Designing a binder for a four helix bundle protein

The target is a four helix bundle protein from the Patescibacteria group.

Target sequence: MNVIHTIKQVYSALYQTGNKLTKRDKLGIHAQIENIALEIMSDIINASISNKILKQTYLEHSRTSLEILKHLVRTEYELKIIDQKTYIRIEGLLIETSKQINGWLKYITQNPTK

Starting binder sequence: SEIEELLEELKELKEELKSFLDEIRENDDPLDPGTVNSISQIFIQAFRVYMRLKEESEEEGDEEAEEEADELLEDMAERLDSFIR

Predicted starting complex, target first:
């Protein structure tokens, strides 16, 4: 399972994008986006090393945070803070992260004693 | 230099993470939430250091530091991935 690598790619793309923004946008909406991505990374790591009950809780929280993150990244695109190419790249990584988290949740719920 | 300081910090965080994960494998006890949070915070701090190190190394053109940073963080990420069950 490579979800830690995928969320690392999300944050790296967001960080590189932030370096190209105006100070207002980098320290404003984009800073919130970066913080949420780190929270998701923390949730994923906590899930990886926790027992099954706590794994599910962390993964469900990360899924909610991903939806918020997706909306904020779209807002950056709609406000023309990031271009379409950047938006499509980041959204693709977010969708992949969601697929990996959902697959992990499905595995946990199919094997409730593990 | 700042690059050297960041590399030292990243190496220390990698060793700290390795030590935590090795202890968990040797002990079969359930992890408490405080230990779980400590491990995730070590990696988050390492990733913050890694991102600063990549930025500074790119500005200075220090390709050796960039490669070392990538290797250190990848090793940490692989250690965490091996823990997923």
């Amino acid at each position: 399972m490579n979800v830690i690598h995928t969320i690392k790619q999300v944050y790296s793309a967001l960080y590189q994008t932030g370096n190209k923004l105006t100070k207002r946008d980098k320290l404003g909406i984009h800073a919130q986006i970066e913080n949420i991505a780190l929270e998701i990374m923390s949730d994923i790591i906590n899930a990886s090393i926790s027992n099954k009950i706590l794994k599910q809780t962390y993964l469900e929280h990360s899924r909610t945070s991903l939806e918020i993150l997706k909306h904020l990244v779209r807002t950056e695109y709609e406000l023309k803070i990031i271009d379409q190419k950047t938006y499509i790249r980041i959204e693709g990584l977010l969708i992949e992260t969601s697929k990996q988290i959902n697959g992990w949740l499905k595995y946990i719920t199919q094997n409730p004693t593990k | 230099s700042e690059i050297e300081e960041l590399l030292e910090e990243l190496k220390e965080l990698k060793e700290e993470l390795k030590s935590f994960l090795d202890e968990i494998r040797e002990n079969d006890d359930p992890l408490d939430p405080g230990t779980v949070n400590s491990i995730s915070q070590i990696f988050i701090q390492a990733f913050r250091v890694y991102m600063r190190l990549k930025e500074e190394s790119e500005e200075e053109g220090d390709e050796e530091a960039e490669e070392e940073a990538d290797e250190l963080l990848e090793d940490m990420a692989e250690r965490l991935d091996s823990f997923i069950r």

All structures and effects on binding here are a prediction model's estimates, not measurements.

1. Problem: The template, meaning the best design so far, is the starting binder. On its second helix, V36 packs against target N46 and I49, and N37 grazes N46. Is V36F with N37Q predicted to be an improvement? Solution: No, a step backward. The model cannot place this binder with confidence, so no contacts explain the loss. The template stays.

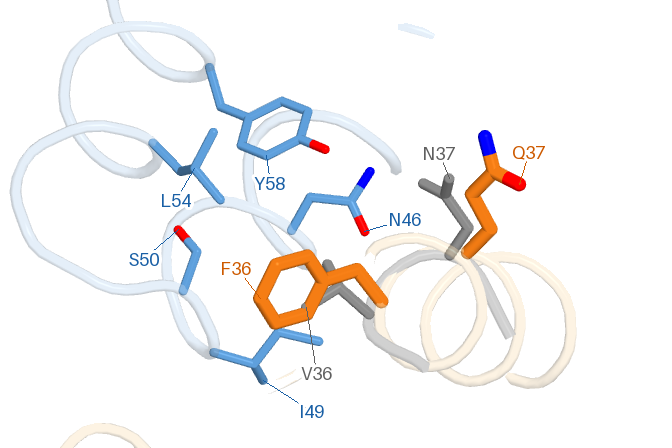
V36F and N37Q near target N46, I49 and Y58, with old side chains gray, new ones orange and target residues blue. These views use one predicted model apiece and draw its polar contacts as dashes; the text follows the consensus of the predictions, so the two can differ.

2. Problem: Will V36L alone, replacing the valine against target N46 and I49, let the binder engage more strongly? Solution: No, less strongly, by prediction, and it is dropped. The pose is again uncertain. Valine's compact shape may fit this spot better than leucine's.

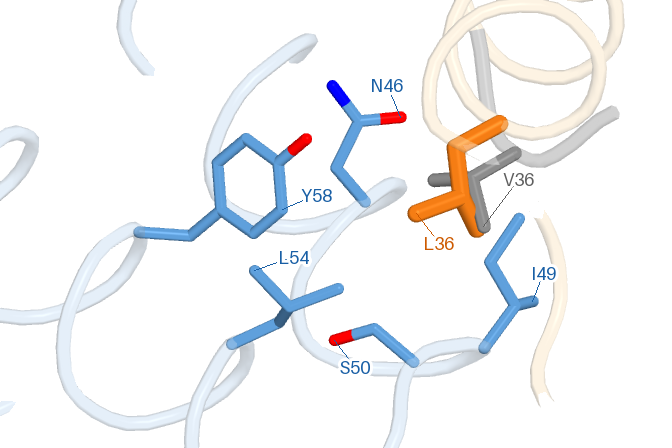
V36L near target N46, I49 and Y58.

3. Problem: Binder F43, on helix 2, rests on target M41 and I45; D81, on helix 3, brushes M1, N2 and I4; and F83, in the tail, meets I49. Are F43N, D81M and F83K together likely to strengthen binding? Solution: No, probably neutral, so the template stays. N43 keeps I45, M81 packs on M1, and K83 makes no lasting contact. Either the two rings contribute little here or the methionine offsets their loss.

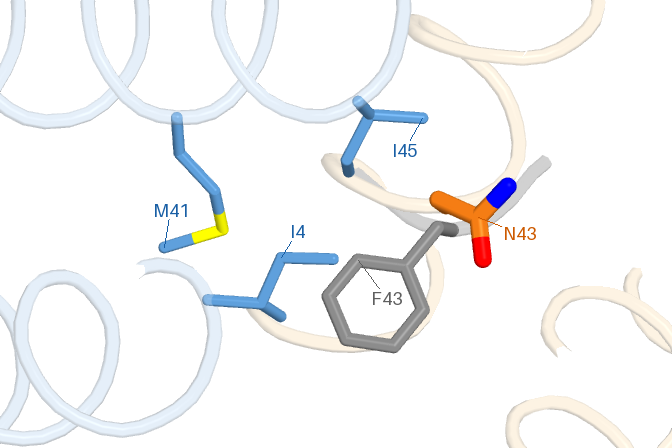
F43N beside target I4, M41 and I45.

4. Problem: Binder M51, on helix 2, lies against target Y11, S12 and Y15, while D81 skims the start of the target chain. What happens to binding with M51F and D81E? Solution: Predicted binding is roughly unchanged, and neither is kept. F51 meets the same residues as methionine. The longer E81 reaches target N2 and I4 and hydrogen bonds to H5, with no net benefit.

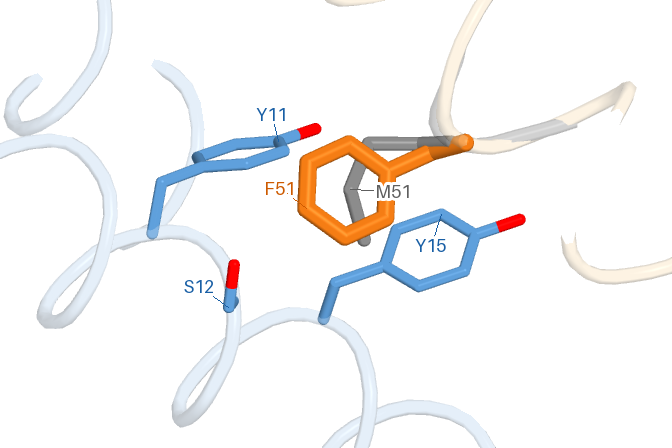
M51F beside target Y11, S12 and Y15.

5. Problem: Binder F43 touches target M41 and I45, and M51 touches Y11, S12 and Y15. Is F43Y with M51F predicted to improve on the template? Solution: No, roughly equal, and the template stands. Both new rings keep the old partners, and the tyrosine hydroxyl finds no hydrogen bond to the target, which may explain the tie.

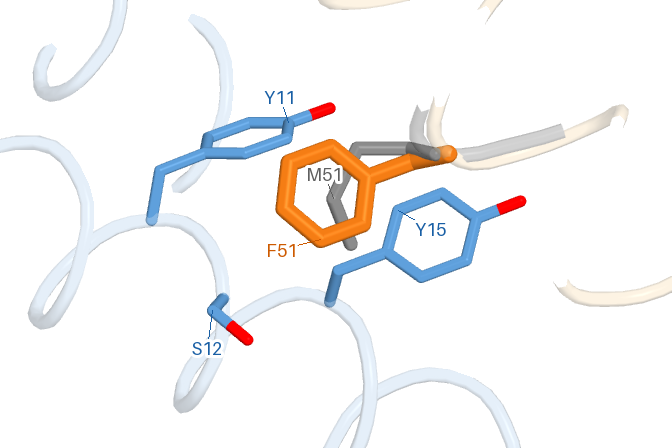
M51F against target Y11, S12 and Y15.

6. Problem: Binder V36 contacts target N46 and I49, R48 on the same helix grazes L38, and the terminal R85 has no steady partner. Will V36R, R48V and R85F give stronger engagement? Solution: No, the predicted strength is about the same, and none is retained. R36 keeps both partners and also packs and hydrogen bonds with target Y58. V48 only brushes L38, and F85 skims W104 and Y107. Since a long, flexible arginine fits at 36, size alone seems not to explain the earlier losses there.

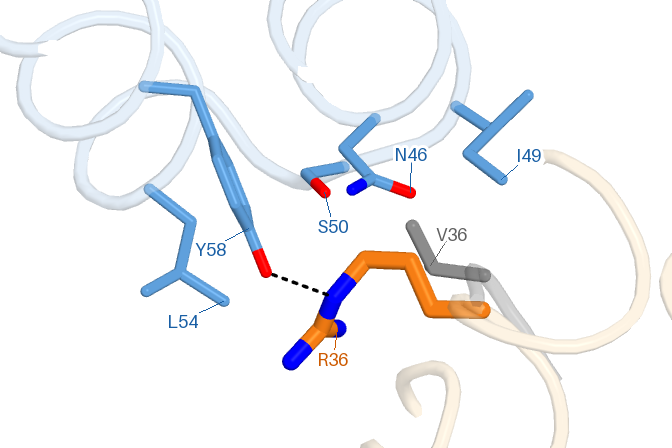
V36R near target N46, I49 and Y58.

7. Problem: Binder I84, in the tail, packs against target M1, S48 and W104. Is I84W likely to strengthen binding? Solution: Yes, likely, and it enters the template. W84 lies on target I49 and hydrogen bonds to the backbone of S48 and I49. Tryptophan offers a broad nonpolar face and a ring NH donor, which plausibly suits the exposed carbonyls at a helix end. Binder F47, E55 and D81 also gain packing on target L38, Y15 and M1, respectively.

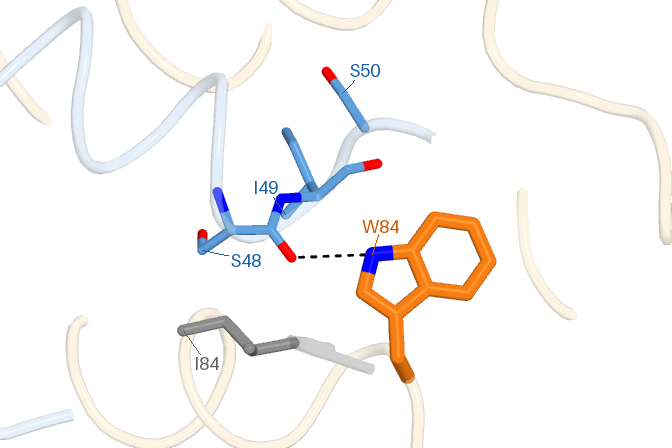
I84W beside target S48, I49 and S50, with the old binder laid onto the new pose.

8. Problem: In the middle of helix 2, binder F43 touches target M41 and I45, and I44 touches M41 and S42. What happens if we go with F43Y and I44V? Solution: Predicted binding improves greatly, and both join the template. Y43 keeps its partners and adds packing and a hydrogen bond with target K8, while V44 adds L38. Binder S40, R48 and W84 gain contacts, although F47 loses target L38 and D81 loses M1. The smaller valine may let the helix settle so that the hydroxyl reaches K8. F43Y brought no gain in trial 5, in different company, and neither change is isolated here.

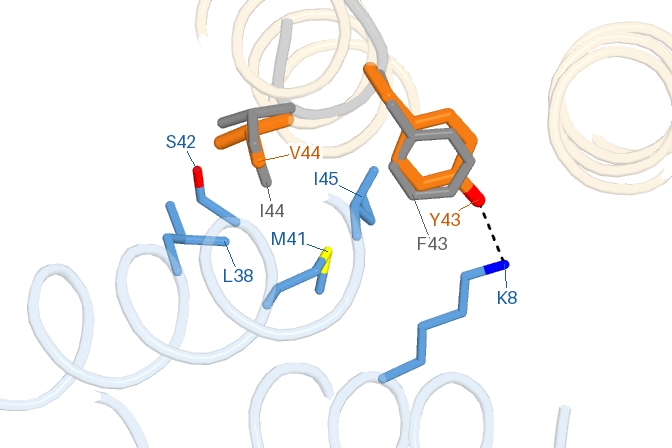
I44V and F43Y among target K8, L38, M41, S42 and I45.

9. Problem: Binder V36 now touches target N46, I49 and Y58. E55, on helix 2, packs on Y15 and hydrogen bonds to Y15 and N19, while D81 has no stable contact. Are V36A, E55H and D81M predicted to be an improvement? Solution: No, a large step backward, and they are discarded. A36 holds only I49, H55 touches Y15 without either hydrogen bond, and M81 just grazes M1. Thinner packing and lost polar links could both contribute.

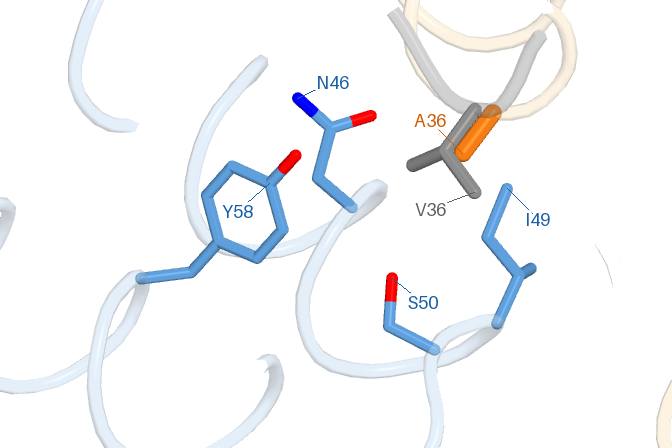
V36A near target N46, I49 and Y58.

10. Problem: Binder Y43 engages target K8, M41 and I45; V44 meets L38, M41 and S42; and W84 rests on S48 and I49. Will Y43D, V44Y and W84L let the binder engage more strongly? Solution: No, far less strongly in the model, so the template stays. No reliable pose emerges. A charge beside nonpolar residues, crowding at 44 and loss of the tryptophan are all possible causes.

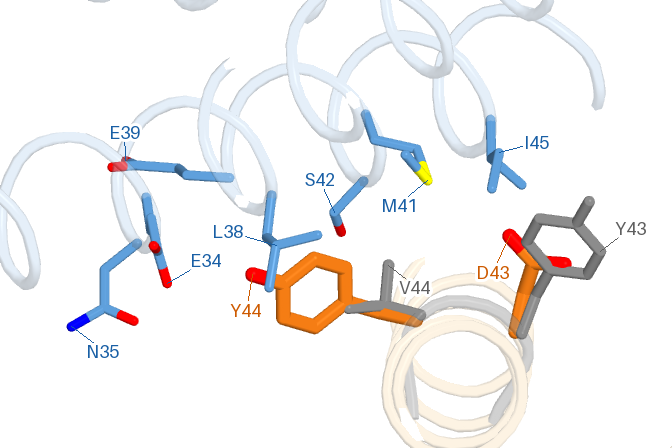
V44Y and Y43D near target L38, M41, S42 and I45, with the variant laid onto the earlier design's pose.

11. Problem: Binder V36 touches target N46, I49 and Y58. S40, a turn along, hydrogen bonds to S42 and N46 and packs on S42 and I45, while L73 on helix 3 brushes K8. Are V36I, S40E and L73A likely to strengthen binding? Solution: No, they probably weaken it greatly, and none is kept. The binder's placement is uncertain. Glutamate may be too large for the serine's site, but the blame cannot be assigned.

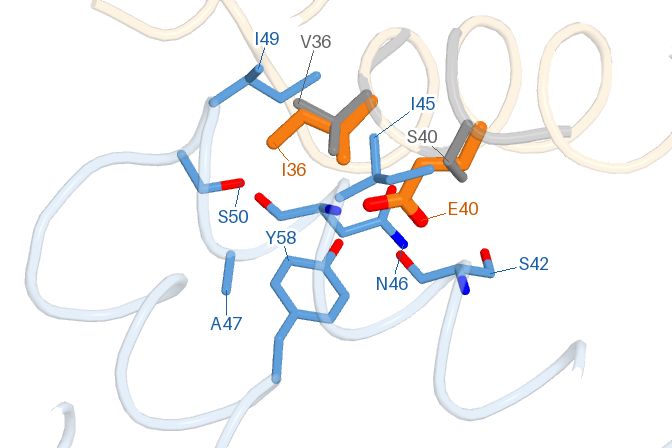
S40E and V36I near target S42, I45, N46 and I49, with the variant laid onto the earlier design's pose.

12. Problem: Binder F47, on helix 2, packs against target K8, Y11 and M41. What happens with F47L? Solution: Predicted binding gets weaker, and F47 stays. L47 retains only Y11. Binder Y50 picks up target K8, but Y43 loses its hold on that lysine and P33 loses target L54. Leucine's shape may fit poorly between Y11 and M41.

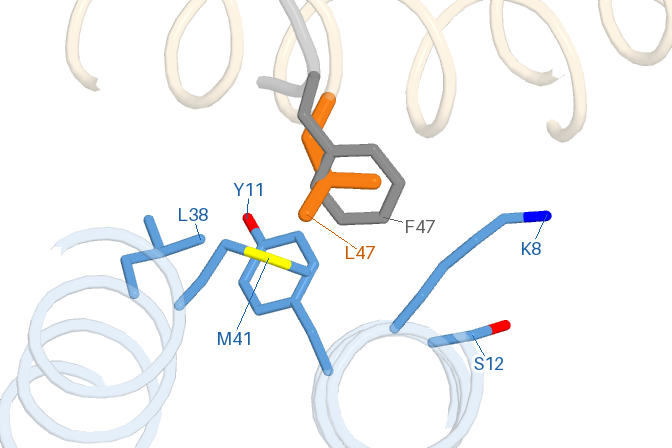
F47L among target K8, Y11 and M41.

13. Problem: On helix 2, binder Q41 hydrogen bonds to target S42, and E55 to Y15 and N19. Is Q41R with E55L predicted to improve on the template? Solution: No, a large step backward, and both are dropped. R41 finds no steady partner, and L55 packs on Y15 but cannot hydrogen bond through its side chain. As in trial 9, a large loss accompanies removal of E55, suggesting that its polar links matter, though it never changes alone.

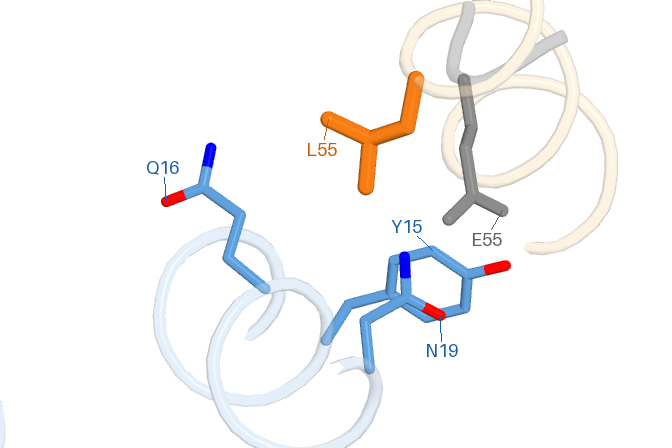
E55L beside target Y15, Q16 and N19.

14. Problem: Binder Y43 engages target K8, M41 and I45; M51 covers Y11, S12 and Y15; and L80 on helix 3 grazes I45. Will Y43Q, M51N and L80Y give stronger engagement? Solution: No, the prediction is far weaker, and the template stands. Without a trustworthy pose, the reason is a guess: the amides may cover nonpolar surface poorly, or Y80 may crowd its neighbors.

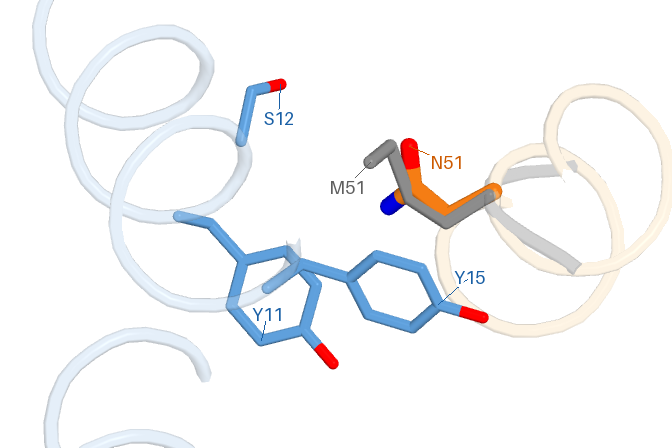
M51N near target Y11, S12 and Y15, with the variant laid onto the earlier design's pose.

15. Problem: Binder F47 touches target K8, Y11 and M41, while P30 in a loop and E56 on helix 2 make no steady contact. Are P30L, F47V and E56V likely to strengthen binding? Solution: Yes, likely, and all three enter the template. V47 keeps Y11 and M41, whereas leucine kept only Y11. Binder Y43 trades target K8 for I4, L73 packs on K8, and D81 hydrogen bonds to the M1 backbone, though P33 loses target L54. Valine may allow a better seating, but L30 and V56, still without steady contacts, could act indirectly.

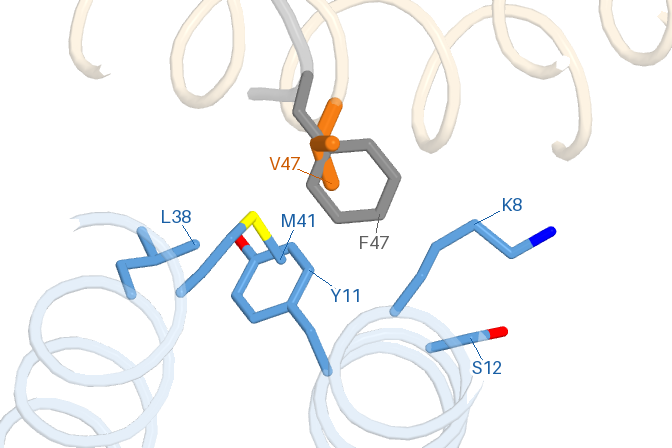
F47V among target K8, Y11 and M41.

16. Problem: Binder S40 hydrogen bonds to target S42 and N46, and A77 on helix 3 brushes I4. What happens with S40A and A77D? Solution: Predicted binding gets weaker, so neither is kept. A40 packs on S42 and I45 but lacks the serine's hydrogen bonds. D77 forms a salt bridge with target K8, and binder N37 and Y43 gain hydrogen bonds to N46 and K8, respectively. However, binder L73, L80 and D81 lose packing on the target. The new polar links apparently do not repay these losses.

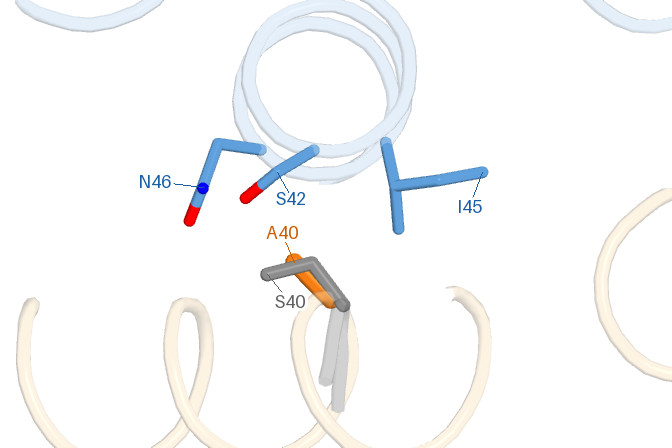
S40A beside target S42, I45 and N46.

The best design comes from trial 15 and carries P30L, F43Y, I44V, F47V, E56V and I84W. It is predicted to bind far better than the start, with a confidently modelled interface.

Final binder sequence: SEIEELLEELKELKEELKSFLDEIRENDDLLDPGTVNSISQIYVQAVRVYMRLKEVSEEEGDEEAEEEADELLEDMAERLDSFWR

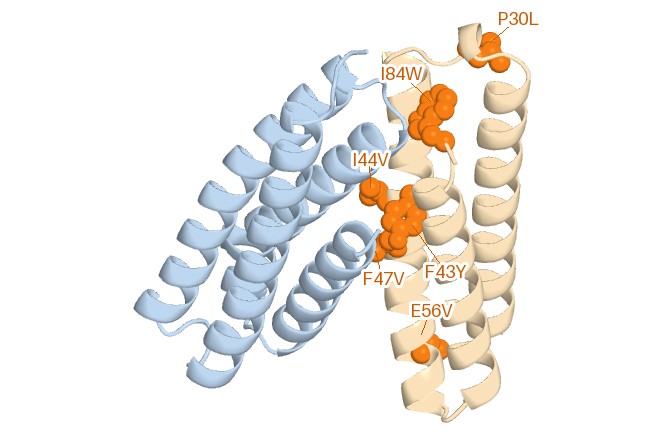
The final complex, with the target pale blue, the binder pale orange and side chains that differ from the start as orange spheres.

The predictions favor a binder whose second helix covers the target's nonpolar strip of L38, M41, I45 and I49, and its tyrosines Y11 and Y15. On the binder, they favor valine at 36, 44 and 47, tyrosine at 43, and a sizeable nonpolar side chain at 51, methionine or phenylalanine. Polar partners belong alongside: S40 and Q41 for the target's S42 and N46 patch, and E55 for its Y15 and N19. Tryptophan at 84, packing on target I49 and bonding to its backbone, is the only gain isolated by a single change; most other preferences rest on grouped changes.

The predictions argue against leucine at binder positions 36 and 47 and, less certainly, against bulk at 40 or 44 and removing the hydrogen bonding groups at 40 and 55. An added hydrogen bond or salt bridge is no guarantee of better predicted binding, especially when packing is lost with it.